# Reading a Nanobody Interface Round by Round: Substitutions Against a Solanum RNase H Family Protein

The target is an RNase H family protein from Solanum, and the sequence used here may be only one domain of it. Enzymes of this family are best known for cutting the RNA strand of RNA–DNA hybrids. The binder is a nanobody, a single antibody domain that contacts its target mainly through three loops, CDR1, CDR2 and CDR3.

Target sequence: MEVMKNFTESQDKRIGSSIEKMGDRDRSDVRGQVYSILESPVFELYTTEQRIKAAMILCKDDKKMELFLRMGEHDRQTMMWMAVHDKL

Starting nanobody: QVQLQESGGGLVQAGGSLRLSCAASGIIVSGNVLAWYRQTPGKQRERIAIIIEEGMTLYVDSVKGRFTISRDDAKNTMYLQMNSLIPEDTAVYYCNLLSNRGGIDTYFWGRGTQVTVSS

In silico complex, binder last:
Amino acid sequence: MEVMKNFTESQDKRIGSSIEKMGDRDRSDVRGQVYSILESPVFELYTTEQRIKAAMILCKDDKKMELFLRMGEHDRQTMMWMAVHDKL
Amino acid sequence: QVQLQESGGGLVQAGGSLRLSCAASGIIVSGNVLAWYRQTPGKQRERIAIIIEEGMTLYVDSVKGRFTISRDDAKNTMYLQMNSLIPEDTAVYYCNLLSNRGGIDTYFWGRGTQVTVSS
Repeated sequence: MEVMKNFTESQDKRIGSSIEKMGDRDRSDVRGQVYSILESPVFELYTTEQRIKAAMILCKDDKKMELFLRMGEHDRQTMMWMAVHDKL
Repeated sequence: QVQLQESGGGLVQAGGSLRLSCAASGIIVSGNVLAWYRQTPGKQRERIAIIIEEGMTLYVDSVKGRFTISRDDAKNTMYLQMNSLIPEDTAVYYCNLLSNRGGIDTYFWGRGTQVTVSS
């Protein structure tokens, strides 16, 4: 009982620490990746102001960032246009 | 077999207009991202207009206000209306379709149509 309880507590600490330690550096890296895509030739027809607007909208929501990073270009074209035009 | 076929190119005097068409077969354009590119000899192919969905369009600065991209999903066709043409618009124009089937992006290209604008 004591050994099993300590093991379980150790596992919970590791899992909890991993979740809680999705830290500022990892979020900064993810935001950097989003912005890098927005500055790529894929979106060269947008203005700098539009790319910045899209970056601010996408980067304030971790789920939107994750979706954008997992998308291919087809879906990113729609998501970018929606972000720029306040449809997200 | 997917095929994109451009038409409507040719020789036109500066200040004139042309309408390019891109008819698709083997794929439905609805739900897909469509674009026009152009290429002059010795230069990289340039995307000049994109239509993501009816009413969702973007243009390179050099053609804004002169060119209009549109789509007619019922006719399975995309268009480029080119007004106020200048010699710098001389190029081969390509239609492009970006599809997503089963999470896989695929690009399809037309064979191109020559547009020549004389001064």

Residues are numbered sequentially along each chain as shown, not by an antibody scheme. Every structure and every change in binding described here was computed by a model; none was measured in an experiment.

The site on the target combines a helical face, with E73, H74, Q77, T78, W81 and M82, and nearby loops that supply V42, E44, L45, Y46 and G72. It is a mixed surface: greasy at L45 and W81, polar at H74 and Q77, and negatively charged at E73 and E44.

In the starting model, CDR2 covered the greasy part. I50 lay against L45 and Q77, I52 against Q77, T78 and W81, M56 against W81, and L58 against L45 and Y46. The framework residue V60 also touched L45. CDR1 and CDR3 handled the region around E73 and H74, while framework residue R47 formed a salt bridge with E73 and its side chain hydrogen-bonded to the backbone of V42 and P41.

Each round introduced two substitutions into the running best, the strongest predicted design up to that point. Because they came in pairs, an outcome belongs to the pair unless another round separates them.

## Round 1: N100S and I104G

Both substitutions were in CDR3. The binder's N100 packed against target H74, whereas I104 had no steady contact with the target.

Predicted binding was reduced, so the starting design remained the running best. S100 made only slight contact with H74, and G104 still made none. Nearby, L98 lost its packing on H74, and D105 lost both its contact with G72 and its hydrogen bond to the H74 backbone. A new hydrogen bond from the backbone of T57 to W81 did not make up for this. Serine is smaller than asparagine, which may explain the weaker contact at H74.

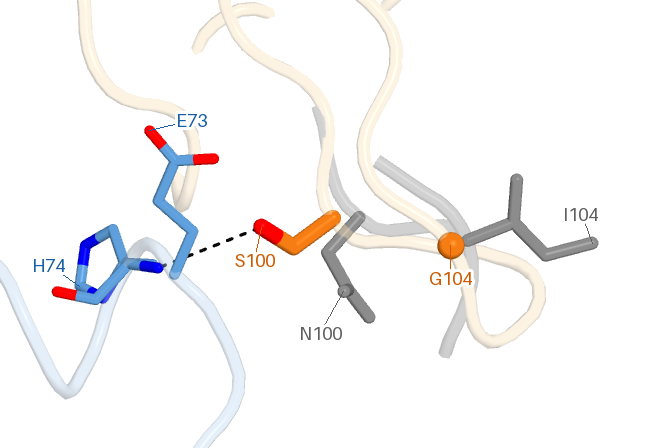
N100S and I104G near target residues E73 and H74, with the old side chains in gray, the new ones in orange and the target in blue; the old binder is laid onto the new pose. In every panel, a dashed line is a polar contact in that particular model; some don't hold up in repeat predictions, and the text doesn't count them.

## Round 2: G31Y and D105N

In CDR1, the backbone of G31 hydrogen-bonded to H74. In CDR3, D105 packed on G72 and H74, and its side chain hydrogen-bonded to the backbone of E73 and H74.

The model returned greatly reduced predicted binding, and the starting design was kept. It also gave no placement of this variant that could be trusted, so no new contacts can be described. Tyrosine is far bulkier than glycine and may have crowded the site, but the round cannot separate that from the loss of aspartate's charge.

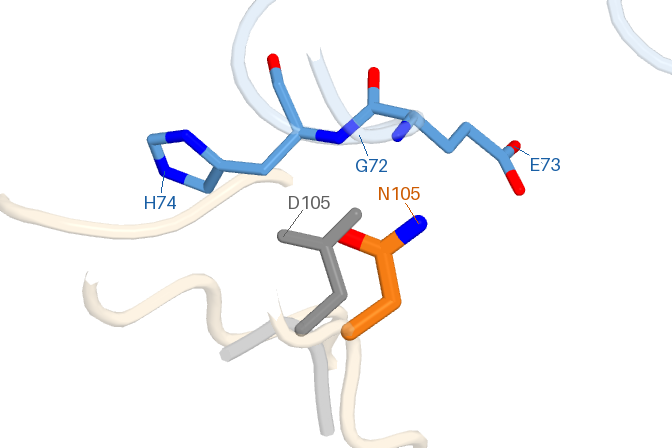
D105N near target residues G72, E73 and H74, with the variant laid onto the earlier design's pose.

## Round 3: I52V and Y59K

Both positions were in CDR2. I52 packed on Q77, T78 and W81, while Y59 made only slight contact with L45.

Predicted binding was again greatly reduced, and the running best did not change. Without a reliable pose, the new contacts are unknown. Valine is a smaller greasy residue than isoleucine, and lysine brings a charge close to greasy L45; either could have contributed.

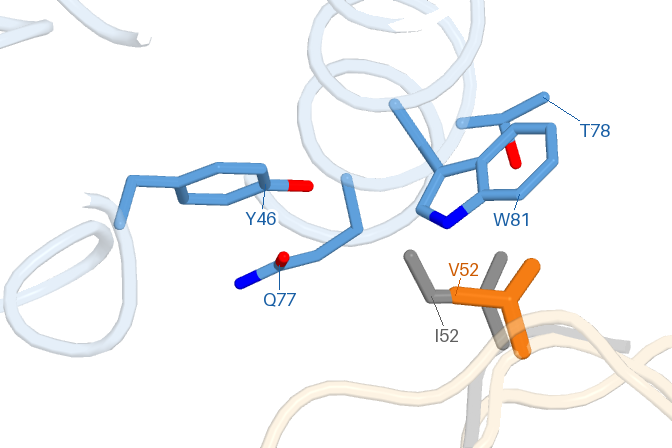
I52V near target residues Y46, Q77, T78 and W81, with the variant laid onto the earlier design's pose.

## Round 4: I50K and Y107R

I50, in CDR2, packed on L45 and Q77. Y107, in CDR3, packed on E73 and hydrogen-bonded to it.

The pair had reduced predicted binding, leaving the starting design in place. K50 still packed on Q77 and gained side-chain hydrogen bonds to Q77 and to the V42 backbone, but it no longer packed on L45. R107 formed a salt bridge with E73 in place of tyrosine's packing and hydrogen bond. D105 also lost its bond to the H74 backbone. A likely reason is that a charged lysine is a poor partner for greasy L45, even when it finds polar partners nearby.

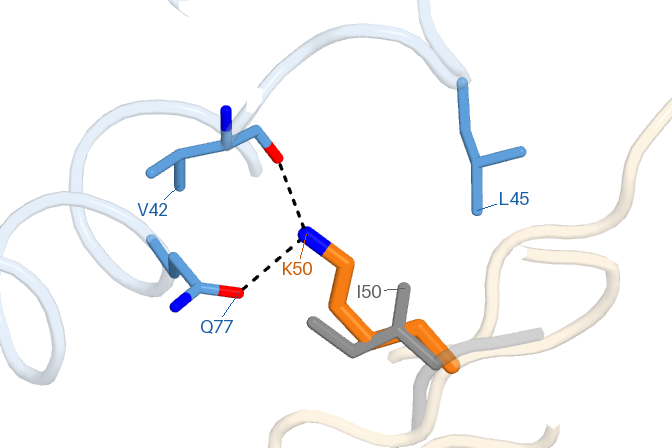
I50K near target residues V42, L45 and Q77.

## Round 5: N100S and Y107E

This round returned to two CDR3 positions: N100, which packed on H74, and Y107, which packed on and hydrogen-bonded to E73.

The running best held, because predicted binding was reduced. This time the S100 side chain hydrogen-bonded to the backbone of E73 and H74, but E107 had no steady contact. Elsewhere, E53 gained a hydrogen bond to H74 and M56 packed on T78, while L98 lost H74 and D105 lost G72 and its bond to the H74 backbone. The new glutamate probably avoided E73 because both are negatively charged.

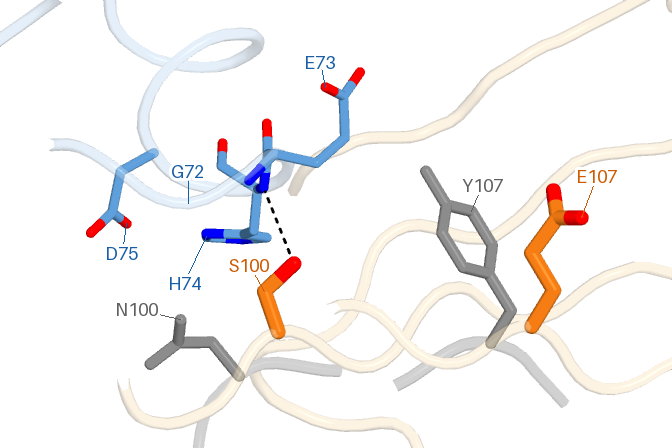
N100S and Y107E near target residues G72, E73, H74 and D75.

## Round 6: Y59F and Y107N

Y59, in CDR2, only grazed L45. Y107, in CDR3, packed on E73 and hydrogen-bonded to it.

This pair brought a large drop: predicted binding was greatly reduced, and the starting design stayed the running best. The model gave no dependable pose, so the contacts cannot explain the result. Asparagine is smaller than tyrosine and has no aromatic ring, so it may have covered E73 less well.

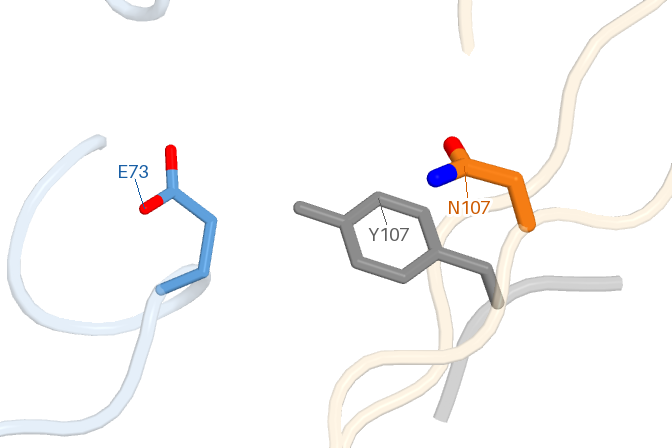
Y107N near target residue E73.

## Round 7: I52D and T57W

In CDR2, I52 packed on Q77, T78 and W81. Its neighbor T57 had only marginal contact with W81.

Predicted binding was greatly reduced, and nothing was carried forward. No trustworthy pose emerged. Placing a negative charge where a greasy side chain had met W81 is a plausible cause, though the much larger tryptophan at position 57 may also have mattered.

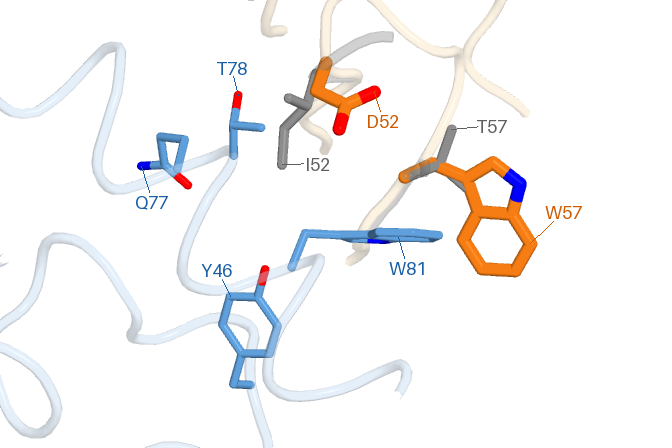
I52D and T57W near target residues Y46, Q77, T78 and W81, with the variant laid onto the earlier design's pose.

## Round 8: V33T and L58V

V33, in CDR1, packed on H74 and Q77. L58, in CDR2, packed on L45 and Y46.

Predicted binding was improved, and the design with both substitutions became the running best. T33 hydrogen-bonded to H74 through both its backbone and its side chain. V58 kept the contacts with L45 and Y46. E53 gained a hydrogen bond to H74, and the T57 backbone gained one to W81, while N100 lost its packing on H74 and D105 its bond to the H74 backbone. Threonine's polar group probably suited H74 better than valine did, but the pair leaves the share of L58V unknown.

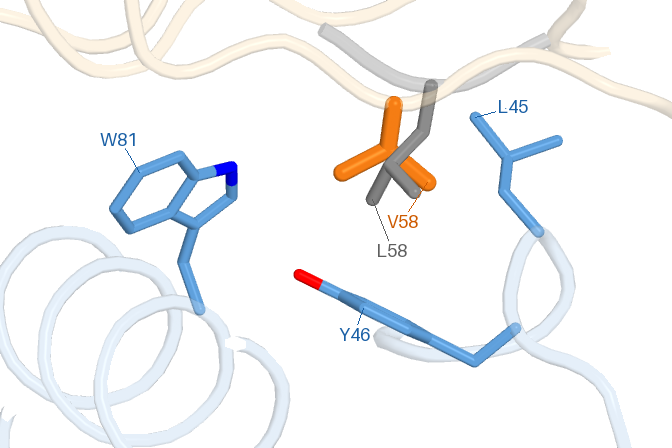
L58V near target residues L45, Y46 and W81.

## Round 9: Y59F and L98I

Y59, in CDR2, still only brushed L45. L98, in CDR3, packed on E73 and H74.

The change improved predicted binding, and both substitutions were carried forward. F59 touched L45 as lightly as tyrosine had. I98 kept its packing on E73 but lost H74. R47 now showed a salt bridge with E73, an interaction also seen in the starting design. That pairing of opposite charges may have helped, though the contacts do not show which substitution was responsible.

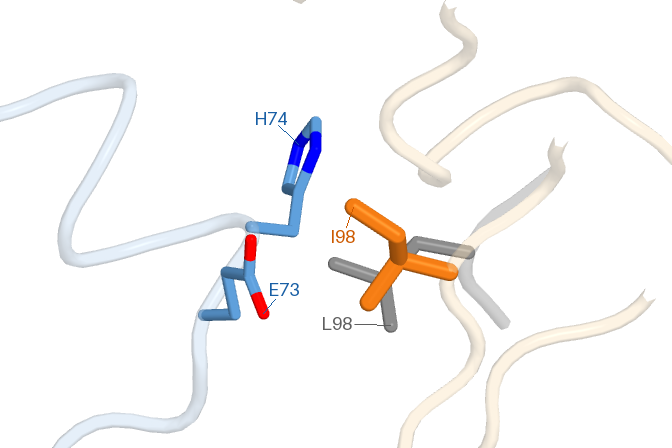
L98I near target residues E73 and H74.

## Round 10: T33E and F59M

In the running best, T33 of CDR1 hydrogen-bonded to H74 through its backbone and side chain. F59 of CDR2 made slight contact with L45.

The result was greatly reduced predicted binding, so T33 and F59 were retained. E33 packed on H74 and Q77 but sat near E73, which carries the same charge. M59 touched L45 no more than before. R47 gained a salt bridge with E44 and a side-chain bond to the P41 backbone, and I52 reached H74, but E53 lost its hydrogen bond to H74. Repulsion between E33 and E73 is the likeliest problem.

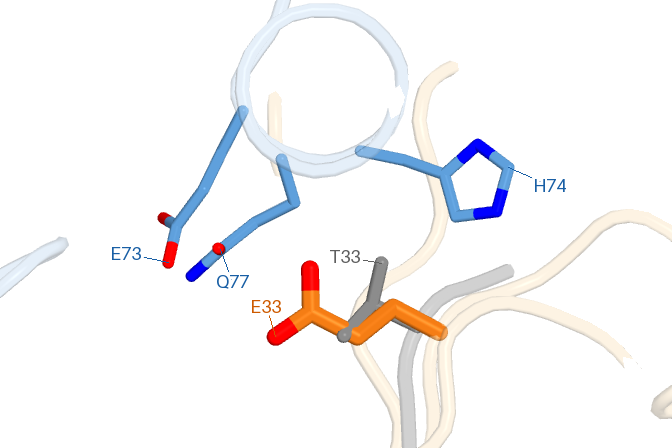
T33E near target residues E73, H74 and Q77.

## Round 11: T33L and G55T

T33 again held its two hydrogen bonds to H74. G55, in CDR2, had only slight contact with W81.

Predicted binding fell sharply, greatly reduced relative to the running best, which was kept. L33 packed on E73, H74 and Q77, but the hydrogen bonds from position 33 were gone. So were those from the G31 backbone and from E53 to H74. I52 shifted from W81 toward H74, and T55 still barely reached W81. Leucine offered more greasy surface but no polar side-chain group for H74, which may explain part of the loss.

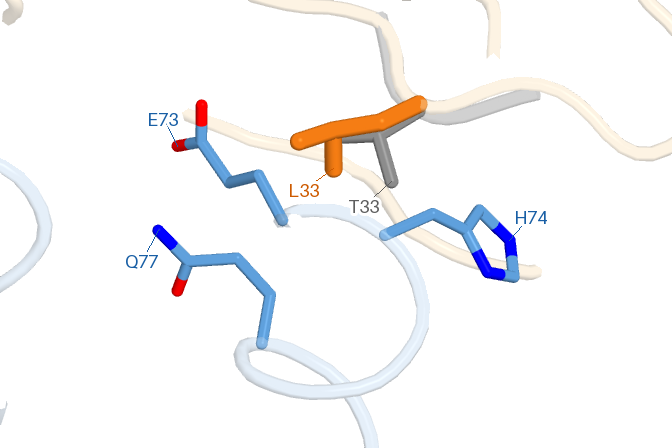
T33L near target residues E73, H74 and Q77, with the old binder laid onto the new pose.

## Round 12: I50T and I52V

Both were greasy CDR2 positions. I50 packed on L45 and Q77, and I52 on Q77, T78 and W81.

With both changed, predicted binding was greatly reduced, and the running best was unchanged. T50 made only faint contact with L45 and Q77, and V52 kept Q77 and T78 but lost W81. The R47 backbone gained a hydrogen bond to E44. Both new side chains are smaller, and threonine is also more polar, so the likely cause is lost greasy contact with L45 and W81.

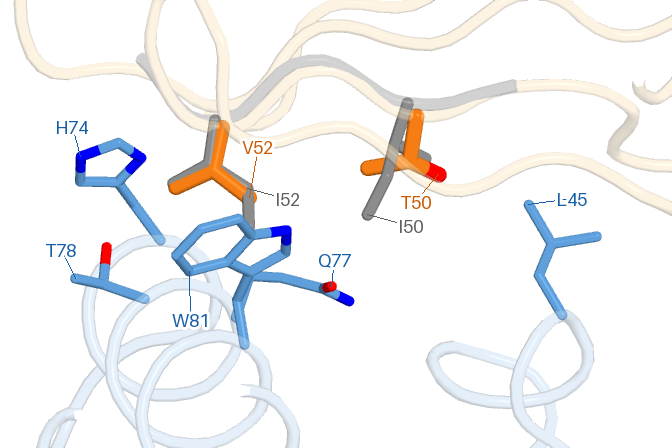
I52V and I50T near target residues L45, H74, Q77, T78 and W81.

## Round 13: I28T and E53T

I28, in CDR1, had no steady contact with the target. E53, in CDR2, hydrogen-bonded to H74.

Predicted binding was improved, and the pair entered the running best. Neither T28 nor T53 made a steady contact, so the bond from E53 to H74 was simply lost. The contacts do not explain the gain, and the round does not show which substitution produced it.

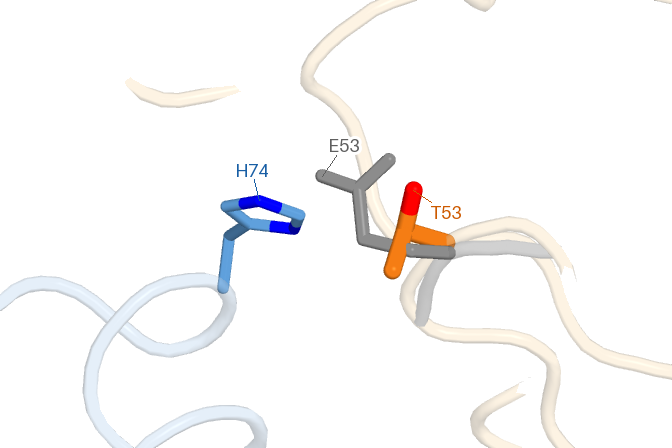
E53T near target residue H74.

## Round 14: N100S and D105H

In the updated running best, N100 barely met G72. D105 packed on G72 and E73, and its side chain hydrogen-bonded to the E73 backbone, despite lying near E73's like charge.

Predicted binding was greatly reduced, and both original residues stayed. S100 packed on G72 and E73 and hydrogen-bonded to the E73 backbone, and T33 packed on Q77. H105, however, kept only packing on E73. The G31 backbone bond to H74, the R47 salt bridge with E73 and the I50 contact with Q77 all disappeared. Losing the polar link from D105 may have mattered more than easing its charge clash.

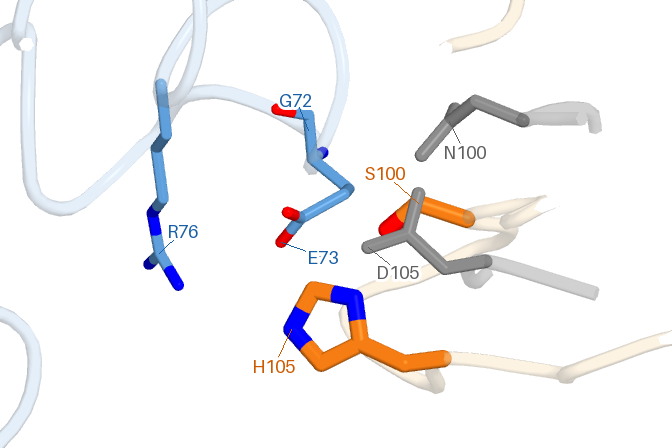
D105H and N100S near target residues G72, E73 and R76.

## Round 15: T57M and D105K

The T57 backbone hydrogen-bonded to W81. D105 packed on G72 and E73 and bonded to the E73 backbone through its side chain.

The model predicted greatly reduced binding, and the running best stood. It gave no reliable pose. Lysine's positive charge might have been expected to suit E73, yet the pair fared badly, and the contacts cannot say why.

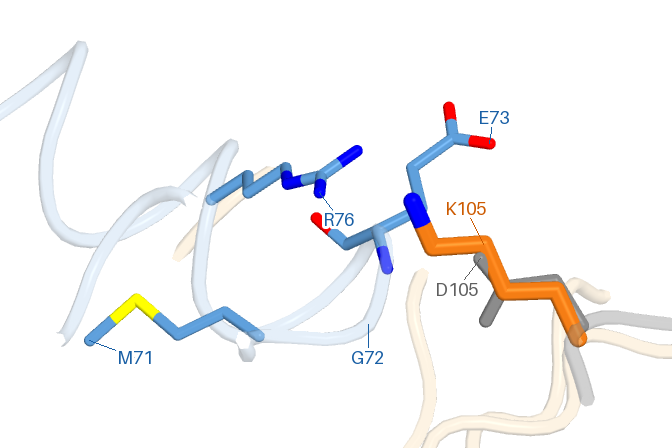
D105K near target residues M71, G72, E73 and R76, with the variant laid onto the earlier design's pose.

## Round 16: I104G and D105H

I104 had no steady contact, while its neighbor D105 held its place against G72 and E73.

Predicted binding was reduced, and neither substitution was kept. G104 lightly touched G72 and E73, and H105 packed on E73 without the hydrogen bond. N100 gained packing on H74 and side-chain bonds to the E73 and H74 backbones, but I50 lost Q77. As before, losing aspartate's hydrogen bond is a plausible contributor.

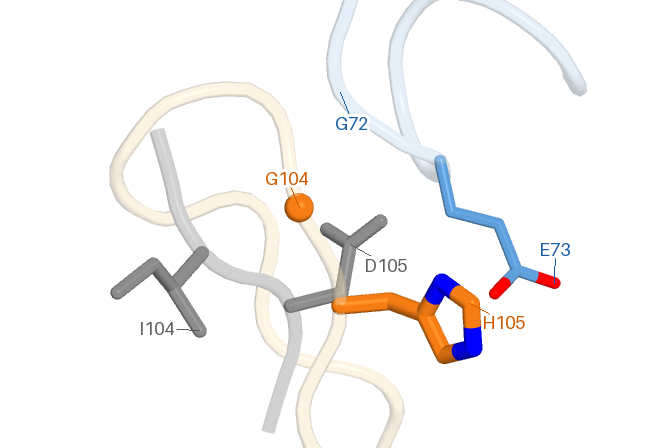
D105H and I104G near target residues G72 and E73.

## Round 17: I50M and G55S

I50 packed on L45 and Q77, and G55 had slight contact with W81.

Predicted binding was reduced, so the running best remained as it was after round 13. M50 kept both of isoleucine's contacts, and S55 touched W81 as lightly as glycine had. The listed contacts therefore do not explain the decline.

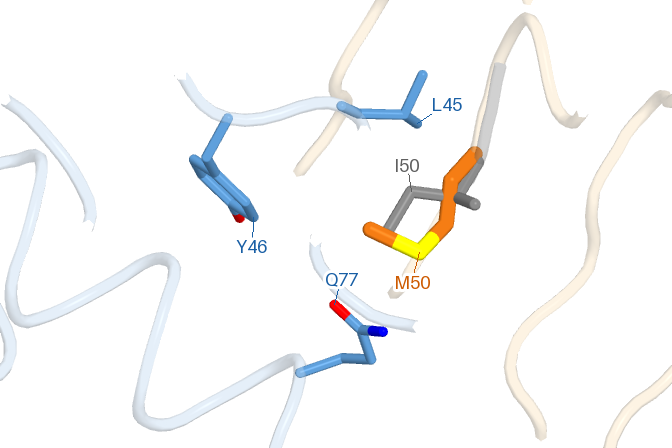
I50M near target residues L45, Y46 and Q77.

## The final design

The best design overall was the one reached in round 13. It carries I28T, V33T, E53T, L58V, Y59F and L98I, and its predicted binding is greatly improved over the starting design.

Final nanobody: QVQLQESGGGLVQAGGSLRLSCAASGITVSGNTLAWYRQTPGKQRERIAIIITEGMTVFVDSVKGRFTISRDDAKNTMYLQMNSLIPEDTAVYYCNLISNRGGIDTYFWGRGTQVTVSS

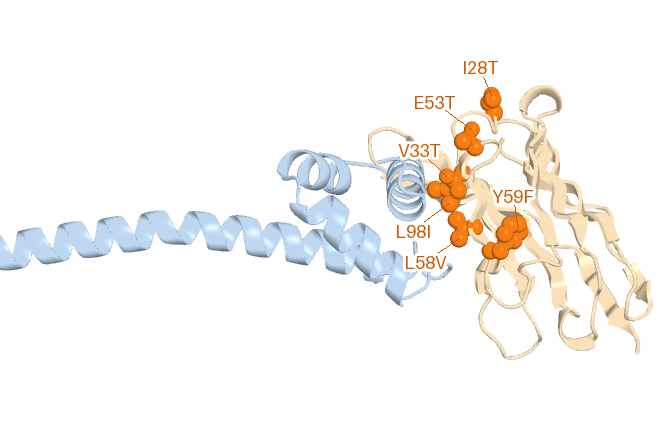
The whole final complex, with the target in pale blue, the binder in pale orange and the side chains that differ from the start shown as orange spheres.

## What this target wants from a binder

The predictions favor a greasy CDR2 surface against L45 and W81. Position 50 favors isoleucine: lysine, threonine and methionine all appeared in weaker pairs, even though methionine kept the same contacts. Position 52 also favors isoleucine, since both pairs with valine and the one with aspartate fared much worse. At position 58, valine kept the contacts with L45 and Y46 within an improved pair.

Near H74, position 33 favors a small polar residue. Threonine arrived in an improved pair, while glutamate and leucine each came in much weaker ones. Avoid adding negative charge here, close to E73.

Around E73, keep Y107, which combines packing with a hydrogen bond; arginine, glutamate and asparagine all came in weaker pairs. Keep D105 too, despite its like charge, because asparagine, histidine and lysine never appeared in an improved pair. R47 was never varied, but its salt bridge with E73 in the final model is a good reason to preserve it.

Contact counts alone are a poor guide. E53T lost a hydrogen bond within an improved pair, and N100S gained some within weaker ones. Since every round changed two residues, these preferences are best treated as predictions to test one substitution at a time.